# Mutating a nanobody against a Rhodobacterales head-tail adaptor protein

The target is the head-tail adaptor protein from Rhodobacterales: MNAFATAMNMIFTDPNMAMDAIWFTGGTGPGVAIRVIRKSSDEITPFGAGRIQSETTQIDARVADMPTPASGDQIRIGQEDFILQGDPKLDRERLIWTLNTRTP

The starting nanobody, numbered sequentially along its chain, is: QVQLQESGGGLVQAGGSLRLSCAASGYTSSDVFMGWYRQAPGKEREFVAAILFGGRIMYADSVKGRFTISRDNAKNTVYLQMNSLKPEDTAVYYCAALDLRDNYKFYWGQGTQVTVSS

Predicted starting complex, target first:
């Protein structure tokens, strides 16, 4: 396992950096349990007169856990639902998806 | 961009100790993974130790109990205290950092040589 893959495994298994989620292809079926990192607007550059609550949320997931993400898929984190929108983005090592999402 | 500078390597007899330092410059982020990897001649670079964002510390099994990683957040510097050194610890030691906000870009230092004589 190369150095980048080793670091990703540590990060995505860390209970403080990553969280449990369920991925639903097309929003149907039983879903697949995965580990994700949620990027909140508080950790992104503020807008205007201060922090703005964004209706878009970025979610990161490992390719090994989510091999075929597509626009319209759903991710559930606890009681919150997120709908993937646009094309998922791969990192340079092609091991991590970055997913733009909206609330339903 | 993040830049990393290692120091503290050298030649030491088996059983001895060394302390490595890695100073990070550029921007700082609370989402940074920082750690140490090493590469012996003819081998792949292998994980040694890391500090994650939340303060969780991880060690490779081969160094547990002998090496201690620590971080001084005010100086954005990570240290690796290496005790009870063995000839198999001989390698170039690389500091590594990863910033989740920069699309998981992995940064490497230039490396510092550690040589443990028998």
């Amino acid at each position: 396992m190369n150095a980048f893959a080793t670091a990703m495994n540590m990060i995505f298994t860390d209970p403080n950096m990553a969280m449990d989620a369920i991925w639903f292809t097309g929003g149907t079926g039983p879903g697949v349990a995965i580990r994700v990192i949620r990027k909140s607007s508080d950790e992104i550059t503020p807008f205007g007169a201060g922090r703005i609550q964004s209706e878009t949320t970025q979610i990161d997931a490992r390719v090994a856990d989510m091999p075929t993400p597509a626009s319209g898929d759903q991710i559930r984190i606890g009681q919150e639902d997120f709908i993937l929108q646009g094309d998922p983005k791969l990192d340079r090592e092609r091991l991590i998806w970055t997913l733009n999402t909206r609330t339903p | 961009q993040v830049q990393l500078q290692e120091s503290g390597g050298g030649l030491v007899q088996a059983g001895g100790s060394l302390r490595l330092s890695c100073a990070a410059s550029g921007y700082t982020s609370s989402d940074v993974f920082m750690g140490w990897y090493r590469q012996a001649p003819g081998k792949e670079r292998e994980f040694v130790a890391a500090i994650l964002f939340g303060g969780r510390i991880m060690y490779a099994d081969s160094v547990k109990g002998r090496f201690t990683i620590s971080r001084d957040n005010a100086k954005n510097t990570v240290y690796l205290q290496m005790n009870s050194l063995k000839p198999e610890d001989t390698a170039v030691y690389y500091c590594a950092a990863l910033d989740l906000r920069d699309n998981y870009k992995f940064y490497w230092g230039q490396g510092t040589q550690v040589t443990v004589s028998s």

All structures and binding outcomes here are computed predictions, not measurements.

## Mutant 1

Asp31Arg + Leu52Phe + Leu100Arg + Tyr104Ser makes the nanobody much less likely to bind, by the model, so the starting design remains the running best. No reliable pose emerges, leaving only the old contacts to interpret. Binder Leu100 lay against target Ile11, Met17 and Ile37, while binder Tyr104 touched target Phe4, Met8, Phe12 and Ile96 and hydrogen-bonded to Asp60. A charged arginine and a small serine plausibly suit these mostly nonpolar surfaces poorly, but no mutation can be singled out.

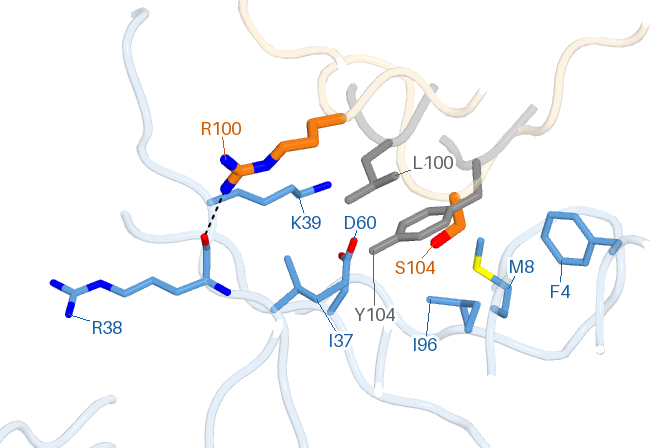
Tyr104Ser and Leu100Arg, with old side chains gray, new ones orange, and target residues including Phe4, Ile37 and Asp60 blue. Only one of the repeated predictions is pictured each time, with dashes for its possible hydrogen bonds; the description keeps to bonds found in a majority of the models.

## Mutant 2

With Gly54Lys, the model rates binding more likely. Glycine at this CDR2 position had no steady contact, whereas lysine reaches target Asn16. Elsewhere, binder Val32 gains target Met17, binder Phe53 gains target Asn16, and binder Asp102 forms a backbone hydrogen bond to target Arg92. These gains apparently outweigh some lost packing by binder Leu52 and Leu100. This mutant becomes the running best.

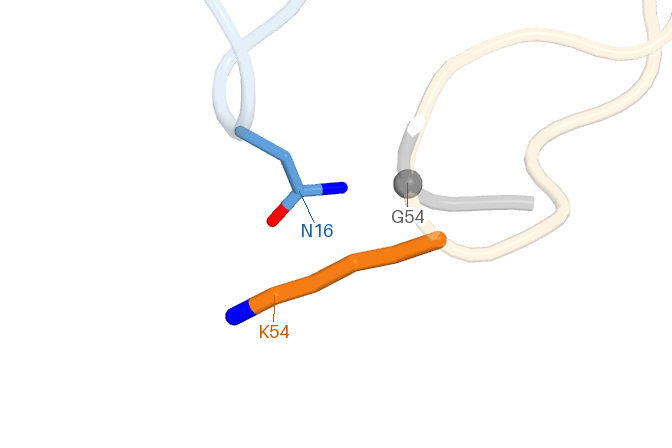
Gly54Lys with target Asn16.

## Mutant 3

Phe106Ile lowers the predicted likelihood of binding and is dropped. The CDR3 phenylalanine covered Ala3, Phe4 and Ala7 on the target's N-terminal helix, but isoleucine reaches only Phe4. Binder Asp102 also loses its salt bridge and hydrogen bond to target Arg92. Hydrophobicity alone seems insufficient at position 106, where shape probably matters too.

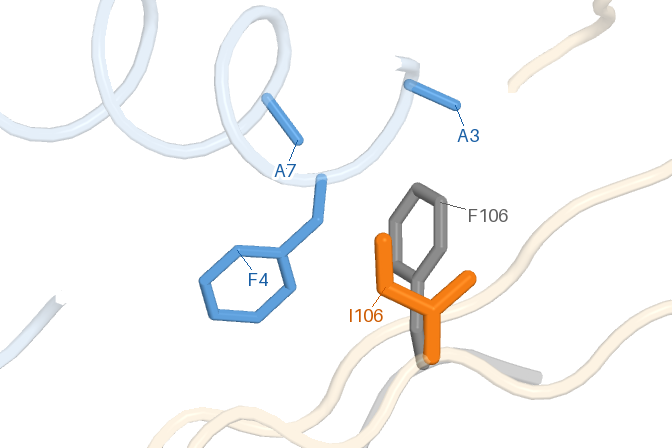
Phe106Ile with target Ala3, Phe4 and Ala7.

## Mutant 4

Phe53Arg + Lys54Arg + Met58Leu is less likely to bind than the running best, by the model, and is set aside. The new CDR2 side chains still touch target Met17, Asn16 and Met10, respectively. However, position 53 loses target Asn16, and binder Leu52 comes off target Met10. Adjacent arginines might shift the loop, although their effect cannot be separated from that of Met58Leu.

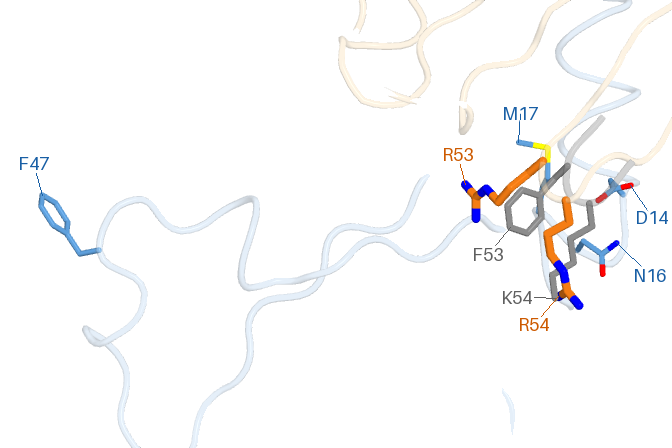
Phe53Arg and Lys54Arg with target Asp14, Asn16 and Met17.

## Mutant 5

Val32Ile + Phe53Glu + Arg56Trp + Leu98Ile makes binding less likely in the model and is not kept. Binder positions 32 and 53 both let go of target Met17, and position 98 loses target Ile11. Binder Trp56 rests against target Asp14 and Pro15, but a neutral ring cannot reproduce arginine's salt bridge to Asp14. Lost packing and lost charge pairing may both contribute.

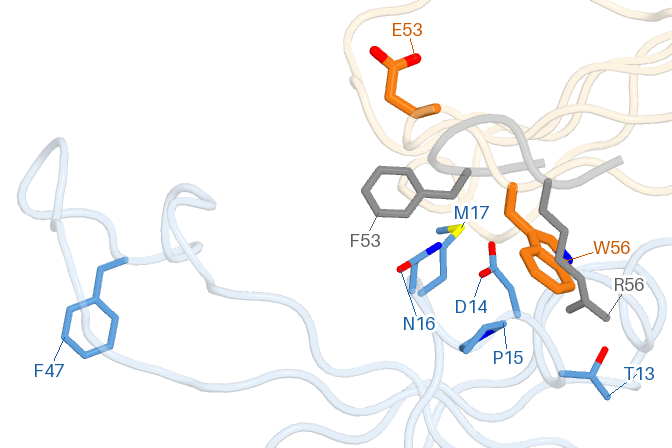
Arg56Trp and Phe53Glu with target Asp14, Pro15, Asn16 and Met17.

## Mutant 6

Leu52Tyr alone leaves the nanobody far less likely to bind, by the model, and is discarded. Leucine sat against target Met10 and Asp14. Tyrosine hydrogen-bonds to Asp14 and reaches Met17, but gives up Met10, while binder Phe53 and Lys54 both lose target Asn16. The larger ring probably displaces its CDR2 neighbors, at a cost that the new hydrogen bond does not repay.

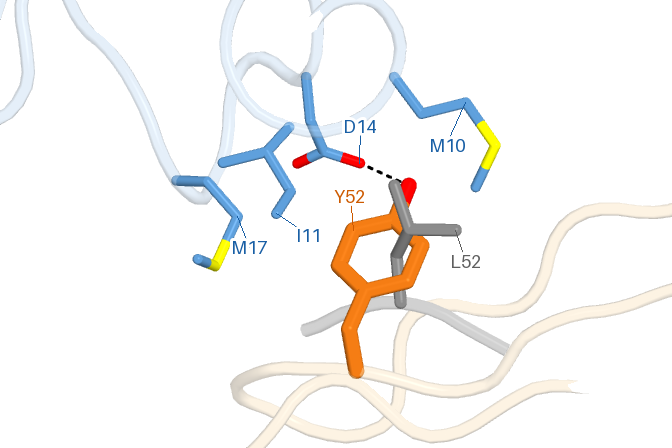
Leu52Tyr with target Met10, Ile11, Asp14 and Met17.

## Mutant 7

For Phe33Leu + Leu52His + Arg101Pro + Tyr104Arg, the predicted chance of binding falls sharply, and the running best stands. The mutant cannot be placed confidently on the target. Binder Arg101 had no steady contact to lose, but binder Phe33 covered target Ala7, Met10 and Ile11. Shrinking that side chain while putting a charge in the largely hydrophobic site of binder Tyr104 could undermine the fit along the helix.

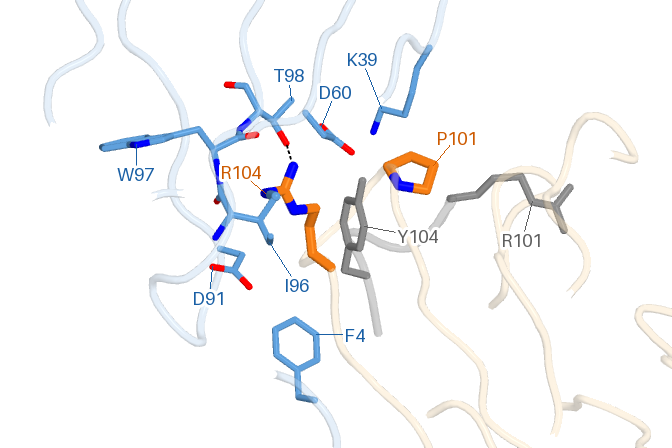
Tyr104Arg and Arg101Pro with target residues including Phe4, Lys39, Asp60 and Ile96.

## Mutant 8

Val32Leu + Leu100Asn + Tyr104Arg is much less likely to bind, by the model, and is rejected. Again there is no dependable pose. Binder Val32 and Leu100 both touched target Met17, a nonpolar partner that asparagine may suit poorly. Arginine at 104 could in principle pair with target Asp60, but neither mutant carrying it offers evidence of that.

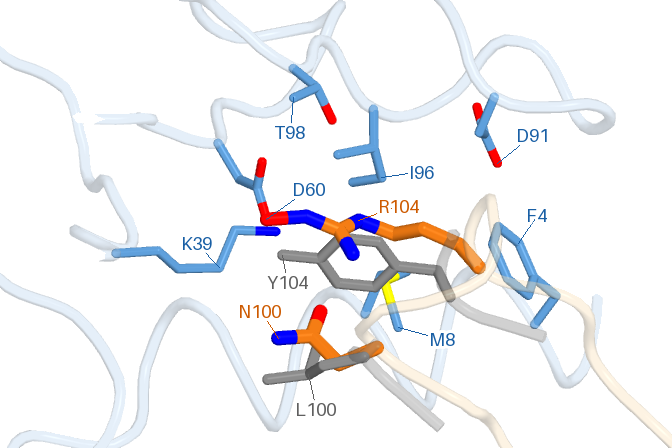
Tyr104Arg and Leu100Asn with target residues including Phe4, Met8, Lys39 and Asp60.

## Mutant 9

Lys54Glu + Arg101Lys + Asn103Glu + Lys105Leu greatly reduces the modelled likelihood of binding and is dropped. Binder Glu54 only grazes target Asn16, and binder Glu103 hardly reaches target Asp91, where asparagine had packed. Binder Leu105 keeps contact with target Arg92, but positions 102 and 103 lose their polar bonds to it. The added negative charge may be unwelcome near target loops that carry Asp14 and Asp91.

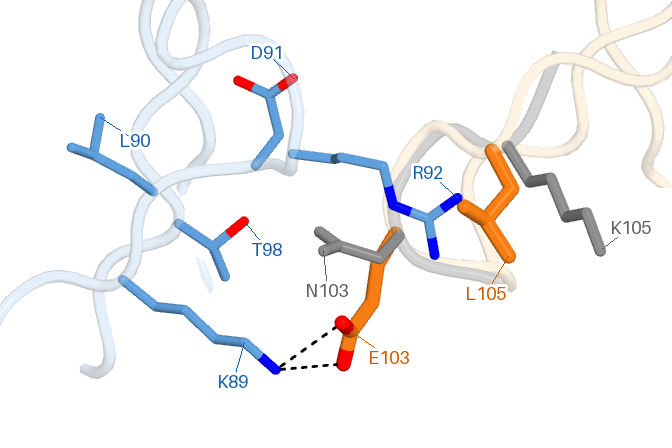
Asn103Glu and Lys105Leu with target Leu90, Asp91 and Arg92.

## Mutant 10

Phe33Trp + Phe53Pro + Met58Asn + Lys105Arg is more likely to bind, by the model, and all four mutations enter the running best. In CDR1, Trp33 covers the same target Ala7, Met10 and Ile11 with a broader ring. Binder Pro53 keeps target Met17, which binder Leu52 and Lys54 now also reach, and binder Asn58 keeps target Met10.

Fuller helix coverage or a stiffer CDR2 could explain the gain, but neither is isolated. Binder Arg105 lies close to the like-charged target Arg92, so it may be a liability carried along by the others.

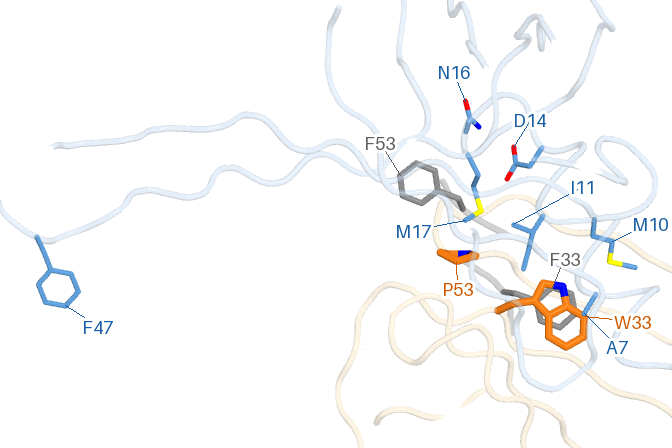
Phe33Trp and Phe53Pro with target residues including Ala7, Met10, Ile11 and Met17.

## Mutant 11

With Trp33Gln + Leu52Phe + Arg56Asn, binding is predicted to be far less likely, so nothing is carried forward. Binder Gln33 retains only target Ile11, and framework Tyr37 loses its hydrogen bond to the backbone of target Ala3. Binder Phe52 adds target Ile11, and binder Asn56 hydrogen-bonds to target Asp14. These additions may be poor compensation for removing a broad ring from the helix.

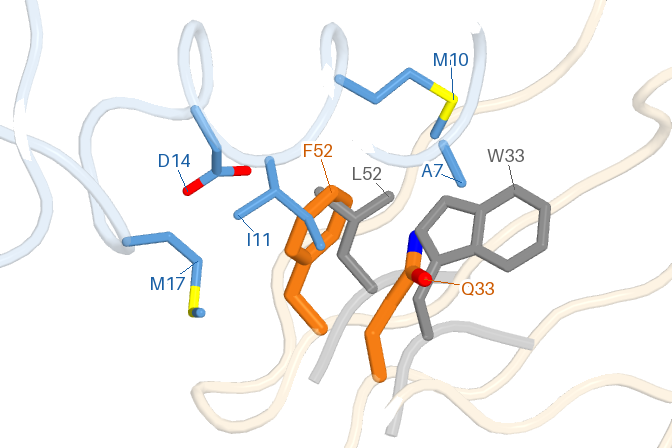
Leu52Phe and Trp33Gln with target Ala7, Met10, Ile11, Asp14 and Met17.

## Mutant 12

Pro53Leu + Asn103Asp + Phe106Tyr comes out of the model much less likely to bind and is set aside. Binder Leu53 loses target Met17, and binder Tyr106 keeps target Phe4 but loses Ala3. Binder Asp103 makes only glancing contact with target Asp91, as glutamate did. That repetition suggests charge repulsion, although neither acidic mutation is tested alone.

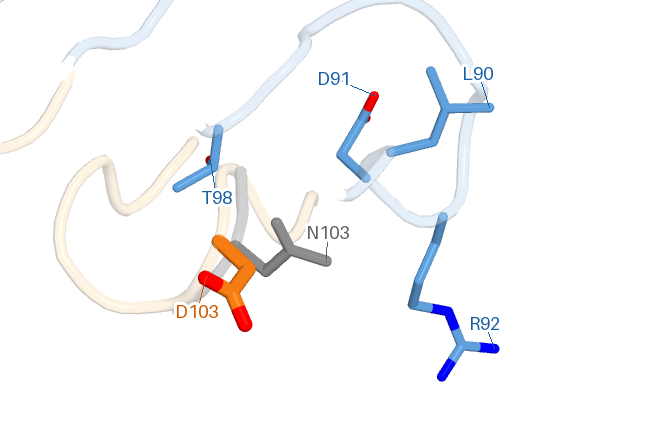
Asn103Asp with target Leu90, Asp91, Arg92 and Thr98.

## Mutant 13

Leu52Trp + Pro53Gly + Leu100Phe + Phe106Leu sharply lowers the computed chance of binding, leaving the running best unchanged. Binder Trp52 adds a hydrogen bond to target Asp14, yet binder Gly53 scarcely meets target Met17 and binder Lys54 loses target Asn16 and Met17. This resembles the CDR2 disturbance seen with Leu52Tyr. Binder Phe100 trades target Ile11 and a backbone hydrogen bond to Lys39 for Met17, while position 106 keeps its partners.

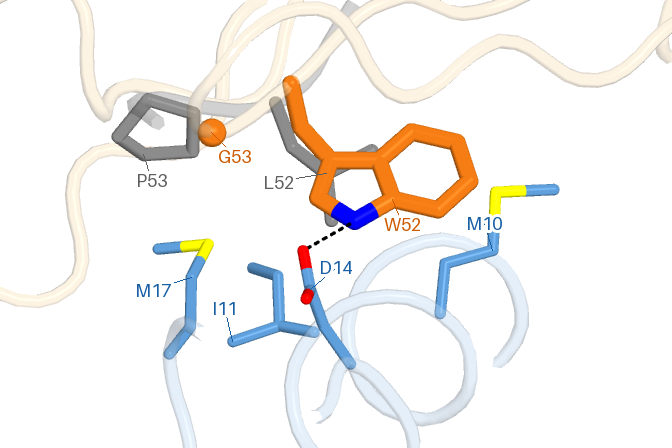
Leu52Trp and Pro53Gly with target Met10, Ile11, Asp14 and Met17.

## Mutant 14

Tyr104Ser on its own is less likely to bind, by the model, and is not kept. Tyrosine spanned the target's helix, at Phe4 and Phe12, and its strands, at Asp60 and Ile96. Serine touches only Phe4. It also has a hydroxyl, but is apparently too short to keep the hydrogen bond to Asp60.

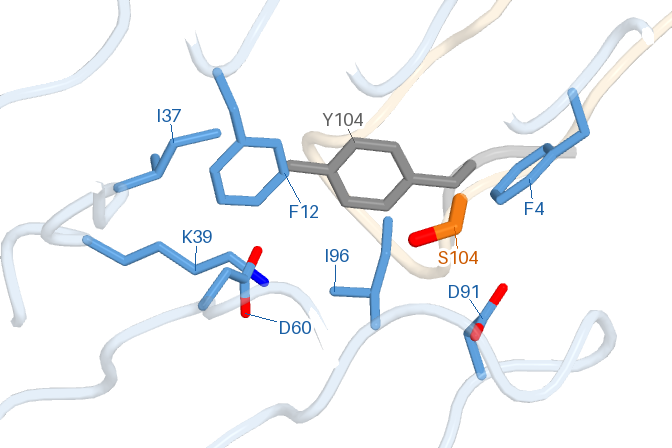
Tyr104Ser with target residues including Phe4, Phe12, Asp60 and Ile96.

## Mutant 15

Val32Leu + Asn58Val + Leu100Tyr raises the predicted likelihood of binding and becomes the running best. Binder Tyr100 lies against target Met17 and Ile37, giving up leucine's contact with Ile11 and backbone hydrogen bond to Lys39. Binder Val58 offers target Met10 a nonpolar partner in place of an amide, while position 32 has no steady contact before or after. Tyrosine's reach and valine's hydrophobicity are both plausible contributors, but the gain belongs to the set.

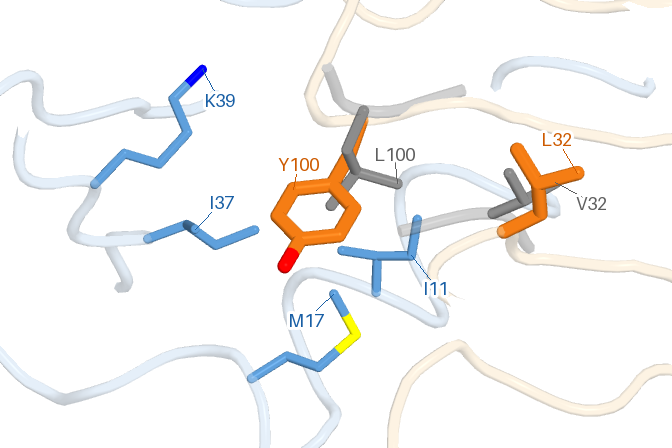
Leu100Tyr and Val32Leu with target Ile11, Met17, Ile37 and Lys39.

## Mutant 16

Ala50Val + Leu52Tyr + Arg56Asn + Tyr100Val is far less likely to bind, according to the model, and is discarded. Binder Val50 gains packing against target Met10, binder Tyr52 hydrogen-bonds to that residue's backbone, and binder Asn56 hydrogen-bonds to target Asp14 and Asn16. However, binder Lys54 loses target Asn16 and Met17, and the short binder Val100 only brushes target Met17 and Ile37. Once more, new hydrogen bonds seem not to offset lost packing.

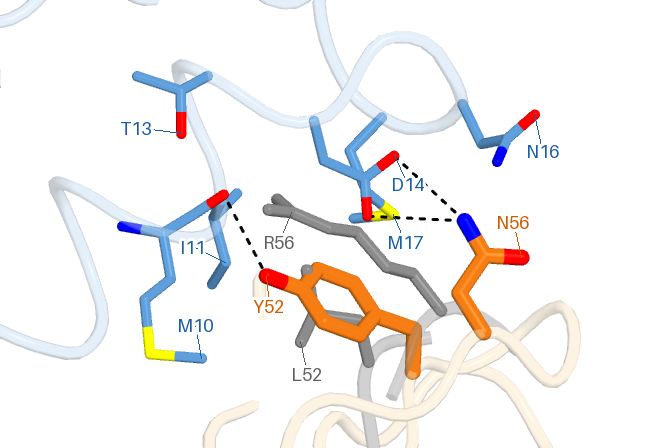
Leu52Tyr and Arg56Asn with target residues including Met10, Asp14, Asn16 and Met17.

## Mutant 17

With Tyr104Leu, the model finds binding much less likely, and tyrosine stays. Leucine touches target Phe4, Met8 and Ile96, but loses Phe12 and Asp60, including the hydrogen bond. Together with the serine result, this suggests that the site needs both a ring's reach and a polar tip.

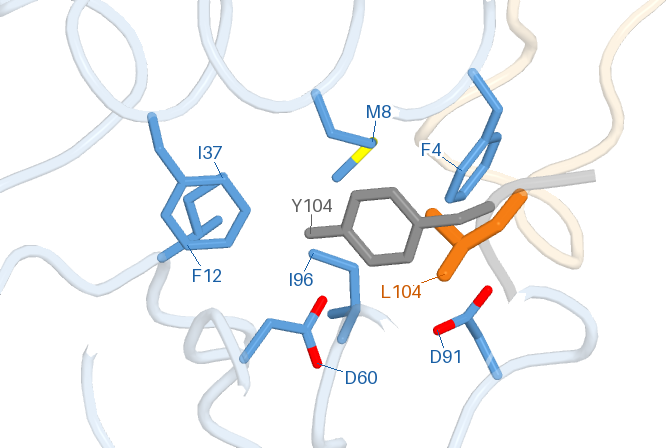
Tyr104Leu with target residues including Phe4, Met8, Phe12, Asp60 and Ile96.

## The overall best design

Mutant 15 is the overall best and, by the model, is far more likely to bind than the starting nanobody, with a confidently predicted interface. Relative to the start, it carries Val32Leu + Phe33Trp + Phe53Pro + Gly54Lys + Met58Val + Leu100Tyr + Lys105Arg.

Its sequence is: QVQLQESGGGLVQAGGSLRLSCAASGYTSSDLWMGWYRQAPGKEREFVAAILPKGRIVYADSVKGRFTISRDNAKNTVYLQMNSLKPEDTAVYYCAALDYRDNYRFYWGQGTQVTVSS

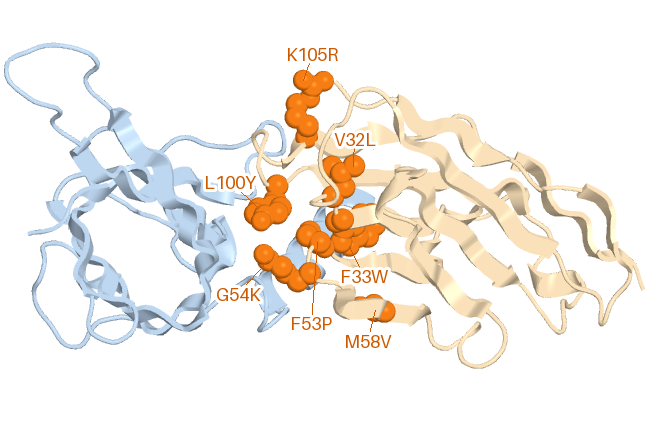
The whole final complex, with the target pale blue, the binder pale orange, and side chains that differ from the start as orange spheres.

## What this target wants from a binder

The predictions favor hydrophobic coverage of the target's N-terminal helix. Binder Trp33, Phe47, Leu52 and Val58 gather around target Met10, while binder Tyr37, Leu98, Phe106 and Trp108 cover the end bearing target Ala3 and Phe4.

Single mutations give the firmest guidance on the binder. They favor tyrosine at 104, to bridge helix and strands and hydrogen-bond to target Asp60, along with phenylalanine at 106, leucine at 52, and lysine at 54 to reach target Asn16. Trp33, Pro53, Val58 and Tyr100 are favored only as parts of combinations, with Pro53 and Tyr100 meeting target Met17.

The predictions argue against replacing binder Tyr104 or Phe106, and against aromatic side chains at 52, even those that add a hydrogen bond. More tentatively, they disfavor acidic residues at 53, 54 and 103, and shrinking the side chains at 33 and 100.